# A helical minibinder against a Nostocales acetyltransferase

The starting design was a 67-residue, three-helix minibinder set against a GCN5-related N-acetyltransferase from Nostocales. All structures and binding outcomes described here were computed, not measured.

Target sequence: MYKYQDFTIRNLQKSDYSIVIDIINSIRLEYGVIISKEYDQDMQNYIAVEKYYLETGGLFWVVEKDNKILGTAAFYPYKGVEKGAEIKKIYLLPEVRGIGLGKFLLQQLELEIAARGFQTIWIKTVSLFNEAMSLYENSGYVQFLDLETPKIGYIYAKKSLINIL

Starting binder sequence: SVDVEALSQAEIEARIIELVKLYNKDGYLTEEQRIELFKAIERWFEMTEKNGGVYNPEVLAAIFSLF

Predicted structure:
């Protein structure tokens, strides 16, 4: 459990699942998409969230204020990359953006990932999330392929964890 | 490896979906497949913007499942 201002960051509970789905869908709808039965295998039900995040040695957090869930953050081991972790599901409702919460979540995830013995952190995003791009670049993430960035594009970034243990 | 510059938009869309499904099934892509997926997604955004900016919702759903 972590605190940021009046926010509590805690582990996902089974009772939070439907609210988390509603939050992710509401944010993805800003871009005309929702959670897909065909593609979002990790979010189909609470059992899938356990399988992909909790049983693999990752984690899944909710961000809470005044008994209301307002965001998520997660990671799981990045399969096929030795000691690699992938940050996923950083979603914040509009009313809690722009107050440093996203940066705090990223920093706490990085500490947890390092403490668990991972050596690299990997992130996928799209350039449509302009604020997320700035956050990752300012946090020491470098694009995996140094290609010219189009106006709208896909970002795949990596950070090495130096001096872990 | 696949030269994404030579593919039609329909071929790029099919390849993105194929690689995303493979990742979702196996939890893994080879380095060559990760590079191919990255390039295909970037090319797809570029082509879609040039063709009026109407994004295929199935392809967007596949891409958004990655994060």
């Amino acid at each position: 459990m972590y605190k940021y201002q009046d926010f509590t960051i805690r582990n996902l509970q089974k009772s939070d699942y439907s609210i988390v789905i509603d939050i992710i869908n509401s944010i993805r709808l800003e871009y005309g998409v929702i959670i897909s039965k065909e593609y979002d295998q990790d979010m189909q039900n609470y059992i899938a969230v356990e399988k992909y995040y909790l049983e693999t040695g990752g984690l899944f957090w909710v961000v809470e204020k005044d008994n209301k869930i307002l965001g998520t953050a997660a990671f799981y081991p990045y399969k096929g990359v030795e000691k690699g972790a992938e940050i996923k599901k950083i979603y914040l409702l509009p009313e809690v953006r722009g107050i440093g919460l996203g940066k705090f979540l990223l920093q706490q995830l990085e500490l947890e990932i390092a403490a668990r013995g991972f050596q690299t952190i990997w992130i996928k995003t799209v350039s449509l999330f302009n604020e997320a791009m700035s956050l990752y670049e300012n946090s020491g993430y470098v694009q995996f392929l140094d290609l010219e960035t189009p106006k709208i594009g896909y970002i795949y970034a990596k950070k090495s964890l130096i001096n872990i243990l | 490896s696949v030269d994404v510059e030579a593919l039609s938009q329909a071929e790029i869309e099919a390849r993105i979906i194929e690689l995303v499904k493979l990742y979702n099934k196996d939890g893994y892509l080879t380095e060559e497949q990760r590079i191919e997926l990255f390039k295909a997604i970037e090319r797809w955004f570029e082509m879609t913007e040039k063709n009026g900016g109407v994004y295929n919702p199935e392809v967007l759903a596949a891409i958004f499942s990655l994060f």

Binder helices 1 and 3 gathered around target Y39, while helix 2 laid F38, I41 and F45 across a surface that included target L145, I152 and Y154. At the binder's C-terminus, F64 and F67 both met target F129, and the backbone hydrogen-bonded to target R28, K88, K89 and Y91. Each mutant was made from, and compared with, the best design so far, called the incumbent.

## Around target Y39 and along helix 2

The first mutant, N24A with F45Y, ranked lower than the starting design. Alanine could not keep the hydrogen bond from binder N24 to the backbone of target Y39. Binder F45 had rested against target V126, I152 and G153, whereas tyrosine retained only I152. Either loss could have mattered.

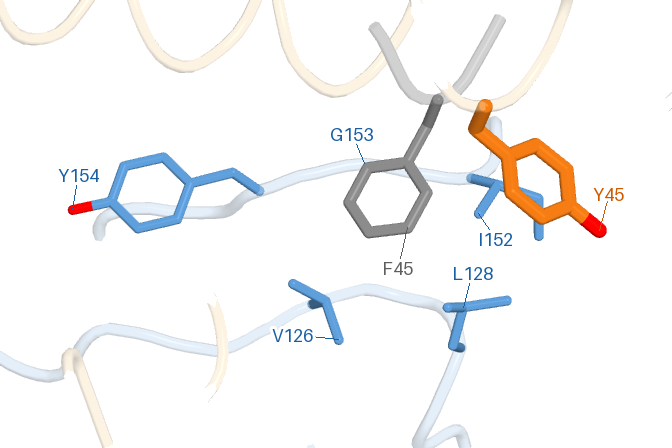
F45Y near target V126, I152 and G153, with the old side chain gray, the new one orange and target residues blue. Dashes in these pictures mark polar contacts in a single prediction; only those that persist from model to model count as bonds in the text.

V20T left the ranking essentially unchanged. This helix 1 valine had only grazed target Y39, and the similarly shaped but more polar threonine made no lasting contact, so there was probably little to lose.

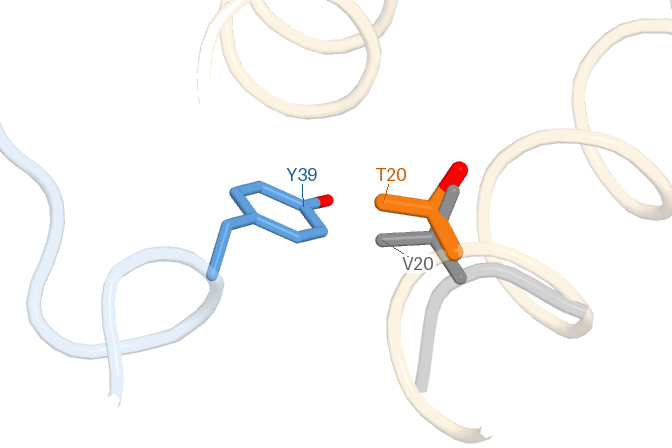
V20T beside target Y39.

F45L also ranked level with the incumbent. Leucine gave up the ring's contacts with target V126, I152 and G153 and merely brushed L128. Elsewhere, new hydrogen bonds joined binder Y23 to target K124 and binder R34 to target Y78, which may have offset the lost packing.

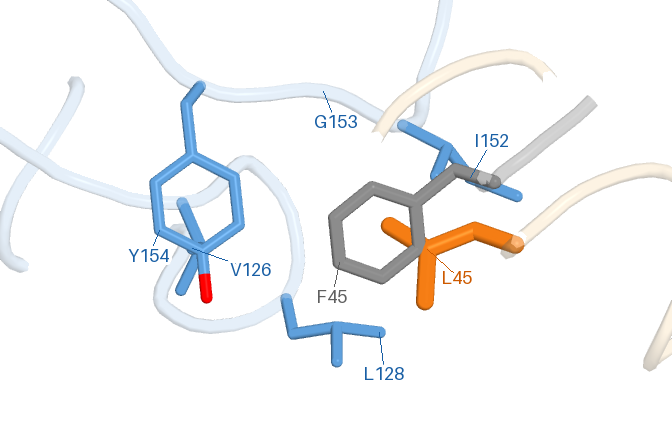
F45L among target V126, L128, I152 and G153.

Pairing R34L with E49M made no appreciable difference to predicted binding. Leucine lay against target Y156 as arginine had, suggesting that this contact needed no charge. Further along helix 2, methionine lost the glutamate's contact with target I152. The starting design remained the incumbent.

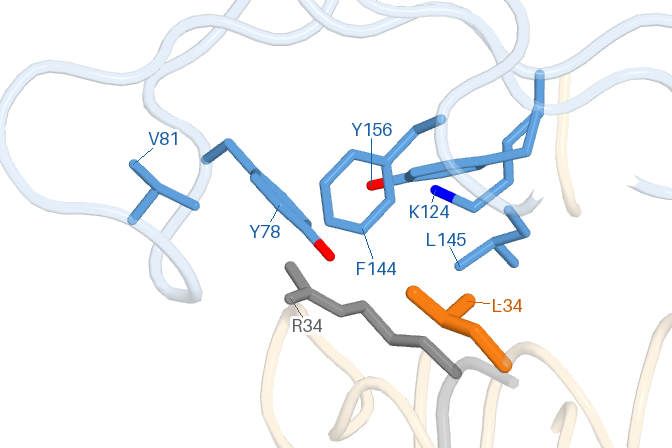
R34L near target Y78, L145 and Y156.

E42N was predicted to strengthen binding, and this mutant became the incumbent. The helix 2 glutamate had only skimmed the target around L147, E148, P150 and Y154. Asparagine settled against target P150 and Y154 and hydrogen-bonded to the Y154 backbone. Its shorter, neutral side chain can both donate and accept hydrogen bonds, which plausibly suited that exposed backbone. Removing a negative charge near target E148 may also have helped.

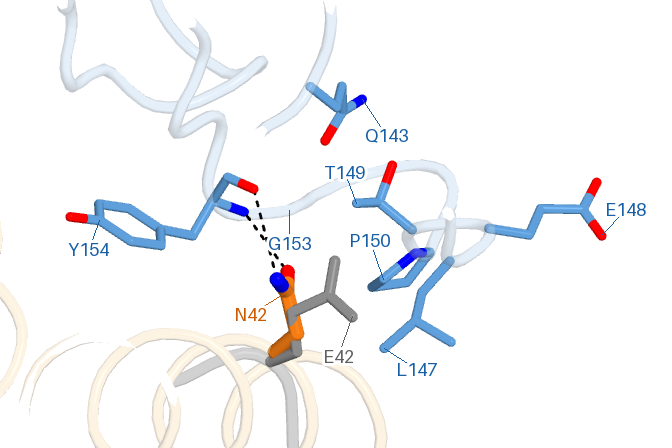
E42N beside target E148, P150 and Y154.

## The binder's C-terminus and the surface around target I152

With N42 carried forward, F67L ranked about even with the incumbent. The terminal leucine still touched target K124, T125 and F129 and kept the backbone hydrogen bond to K89. It lost contact with target V126 and the bonds to R28 and Y91. A smaller hydrophobic residue apparently sufficed, but F67 was retained.

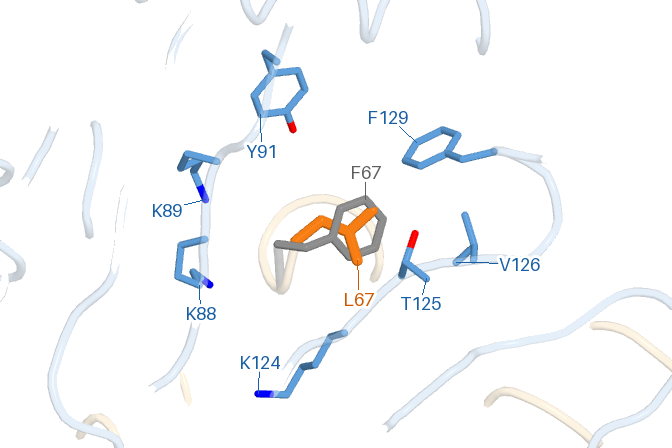
F67L among target K89, Y91, K124, V126 and F129.

F45V was predicted to weaken binding. Valine reached only target I152, where phenylalanine had also covered V126, L128 and G153. Lost contacts are an incomplete explanation, since leucine had shed them without penalty in the starting design. Valine is smaller still and branches at its β-carbon, a shape that helices accommodate less readily, so it may have suited helix 2 poorly.

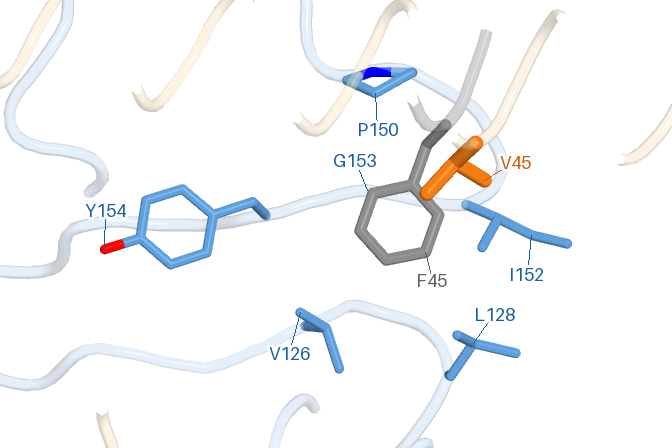
F45V near target V126, L128, I152 and G153.

The mutant combining E49R and L66I ranked lower. Binder E49 had been only loosely in touch with target I152, and arginine found no stable partner. At the end of helix 3, isoleucine preserved leucine's backbone hydrogen bond to target K88 and its contact with Y154, while adding K124. These contacts did not explain the decline, and neither substitution was tested alone.

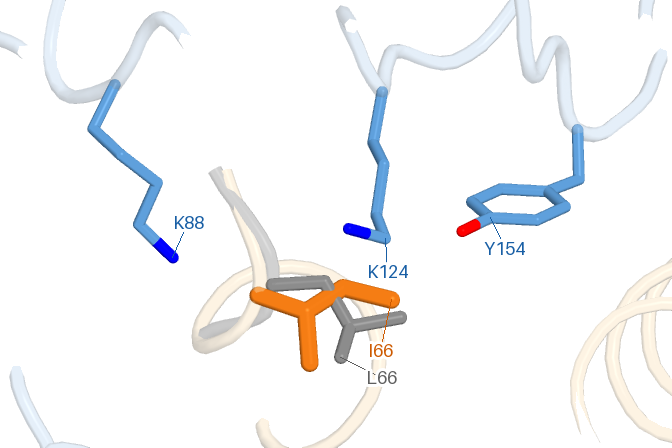
L66I beside target K88, K124 and Y154.

F64W was predicted to impair binding. Tryptophan kept this helix 3 position's contacts with target R28, Y31 and V33, but both it and binder F67 lost target F129. Binder A61 also parted from target V33. The larger ring may have disturbed a close fit shared with its neighbors.

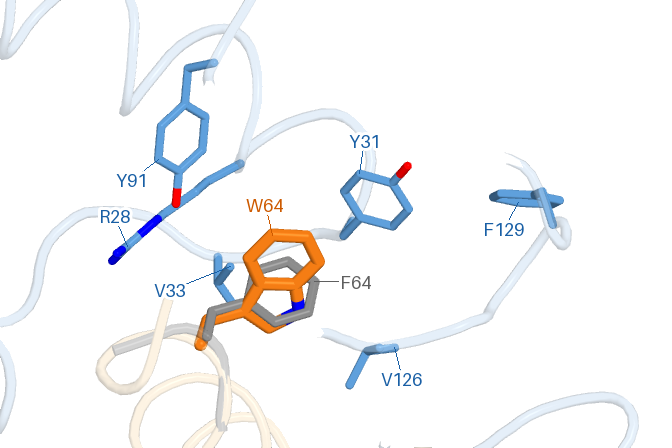
F64W among target R28, Y31, V33 and F129.

## The target loops bearing Y39 and L145

P57Y and S65D together ranked far lower. In helix 3, P57 had lightly touched target G32 and V33, while S65 sat against target Y39 and D40. The mutant could not be placed reliably, so its contacts were unknown. An aspartate beside target D40 could have been repelled, although replacing proline with a bulky tyrosine could also have contributed.

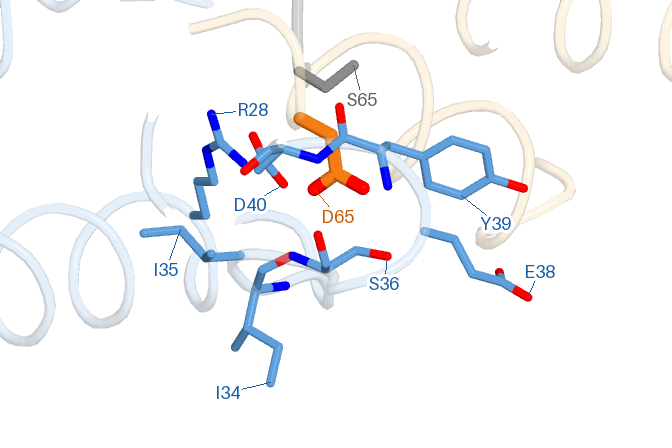
S65D laid onto the incumbent's pose, near target E38, Y39 and D40.

I35V had no clear effect on the ranking and was not carried forward. Valine, a carbon shorter, reached target F144 and L145 from helix 2 just as isoleucine had, suggesting that the extra carbon added little.

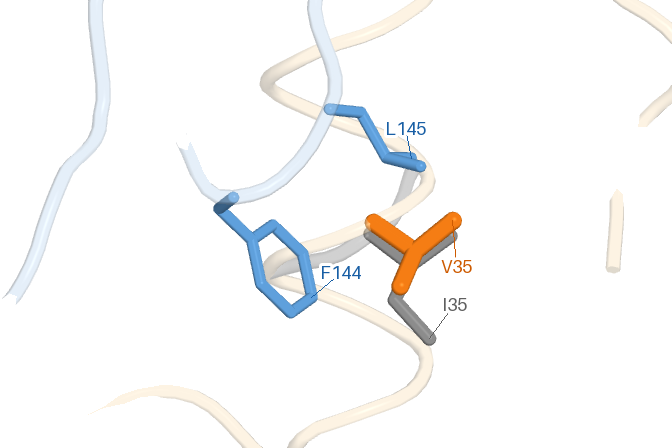
I35V against target F144 and L145.

With S65F, binding was predicted to weaken sharply. Serine had fitted against target Y39 and D40, but the mutant yielded no trustworthy binding arrangement. Here position 65 alone was responsible. Limited room would account for this result and would also fit the earlier aspartate mutant, since both replacements were larger than serine.

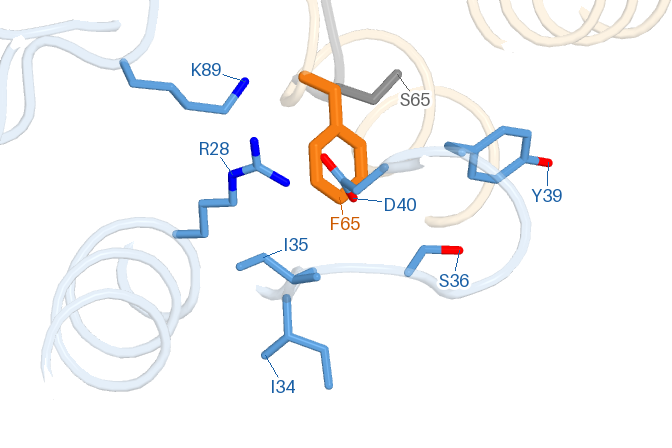
S65F superimposed on the incumbent's pose, near target R28, Y39, D40 and K89.

## Around target K88 and K124

L66V ranked below the incumbent. Like isoleucine, valine kept the backbone hydrogen bond to target K88 and the contact with Y154, and it added K124. The contacts again offered no explanation. Both residues are β-branched, however, which suggested a cost to the local shape of helix 3.

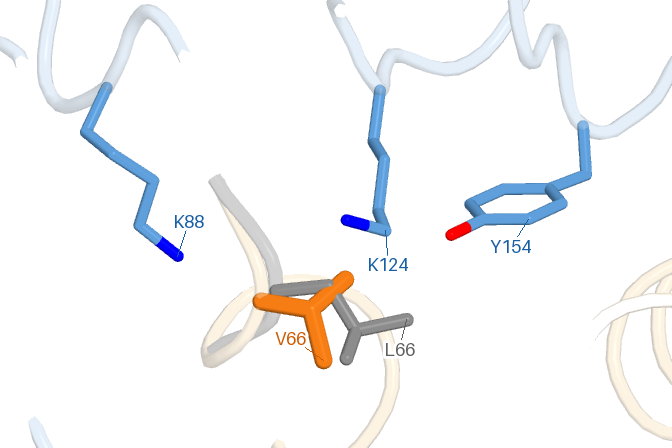
L66V near target K88, K124 and Y154.

Combining A62H with L66M was predicted to impair binding severely. Histidine still touched target Y39, as alanine had, but binder I17 and E58 lost their contacts with that tyrosine, including the E58 hydrogen bond. Methionine kept leucine's links to target K88 and Y154 and added K124. Crowding of target Y39 by the larger histidine was a plausible cause, though this pair could not establish it.

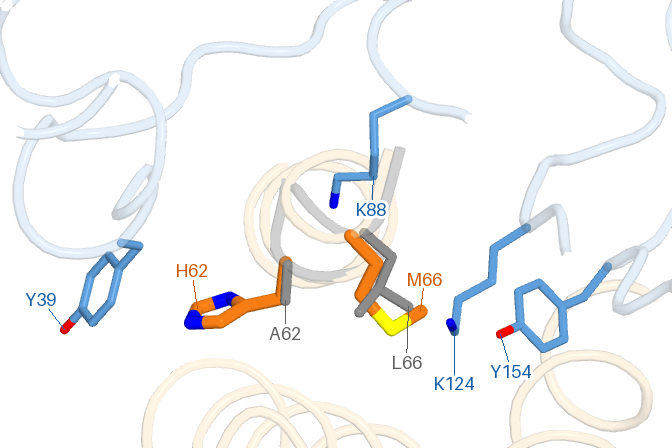
A62H and L66M with target Y39, K88, K124 and Y154.

Combining Y23E with L66M was predicted to improve binding, and both substitutions joined E42N in the incumbent. On helix 1, Y23 had hydrogen-bonded to target Y76 and E86 and leaned against Y78. Glutamate gave up those bonds but stayed against target Y78, hydrogen-bonded to it and formed a salt bridge with K124. That pairing may have outweighed the nearby negative charge of target E86. Binder Y28, L29 and R34 also gained contacts with target Y78.

The flexible, unbranched methionine again met target K124 and Y154 and kept the backbone bond to K88. Its presence in both mutants pointed toward A62H as the earlier liability, but the gain here could be credited only to the pair.

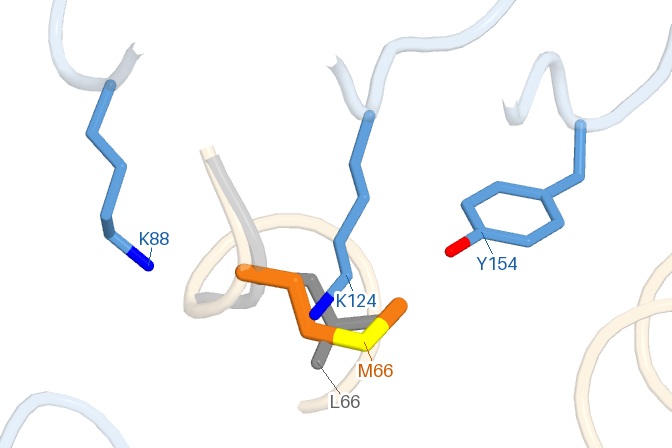
L66M beside target K88, K124 and Y154.

L60M with F67L ranked on a par with the new incumbent, which stayed in place. In helix 3, methionine exchanged leucine's steady contact with target V33 for glancing ones with Y31, V33 and L128. Binder L67 kept the packing against target K124, T125, V126 and F129, but of the backbone hydrogen bonds only that to K89 survived. As before, position 67 seemed not to require an aromatic ring.

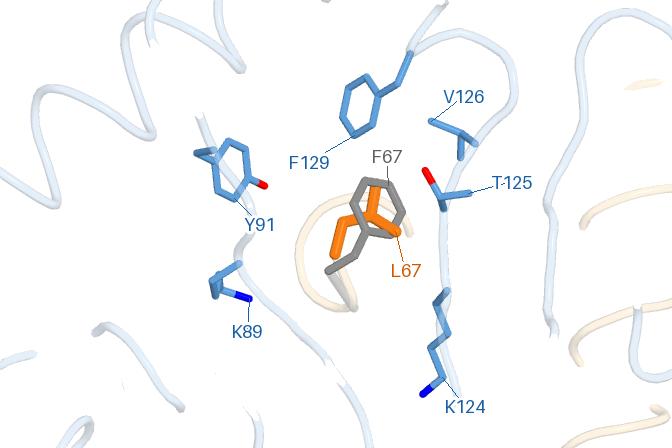
F67L near target K89, Y91, K124, T125, V126 and F129.

## The whole interface

The best design overall carried Y23E, E42N and L66M. It ranked far higher than the starting design, and its interface was predicted with confidence.

Final binder sequence: SVDVEALSQAEIEARIIELVKLENKDGYLTEEQRIELFKAINRWFEMTEKNGGVYNPEVLAAIFSMF

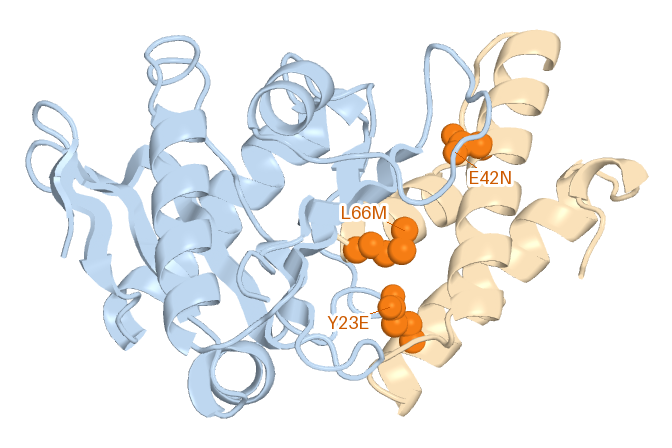
The final complex, with the target pale blue, the binder pale orange and the side chains from Y23E, E42N and L66M as orange spheres.

Against this target, the predictions favored hydrophobic packing supported by well-placed polar groups. On binder helix 2, I35, F38, I41 and F45 covered the surface around target L145 and Y154, with valine tolerated at 35 and leucine at 45. A short, neutral asparagine at binder position 42, bonded to the target backbone, was the only gain traced to a single substitution. Glutamate at 23 and methionine at 66 were favored together, both reaching target K124.

Elsewhere on the binder, the predictions favored phenylalanine at 64, phenylalanine or leucine at 67, and small residues at 62 and 65, leaving I17, K21, N24 and E58 in contact with target Y39. They argued against valine at 45, β-branched residues at 66, tryptophan at 64 and, most strongly, added bulk where helix 3 met target Y39 and D40.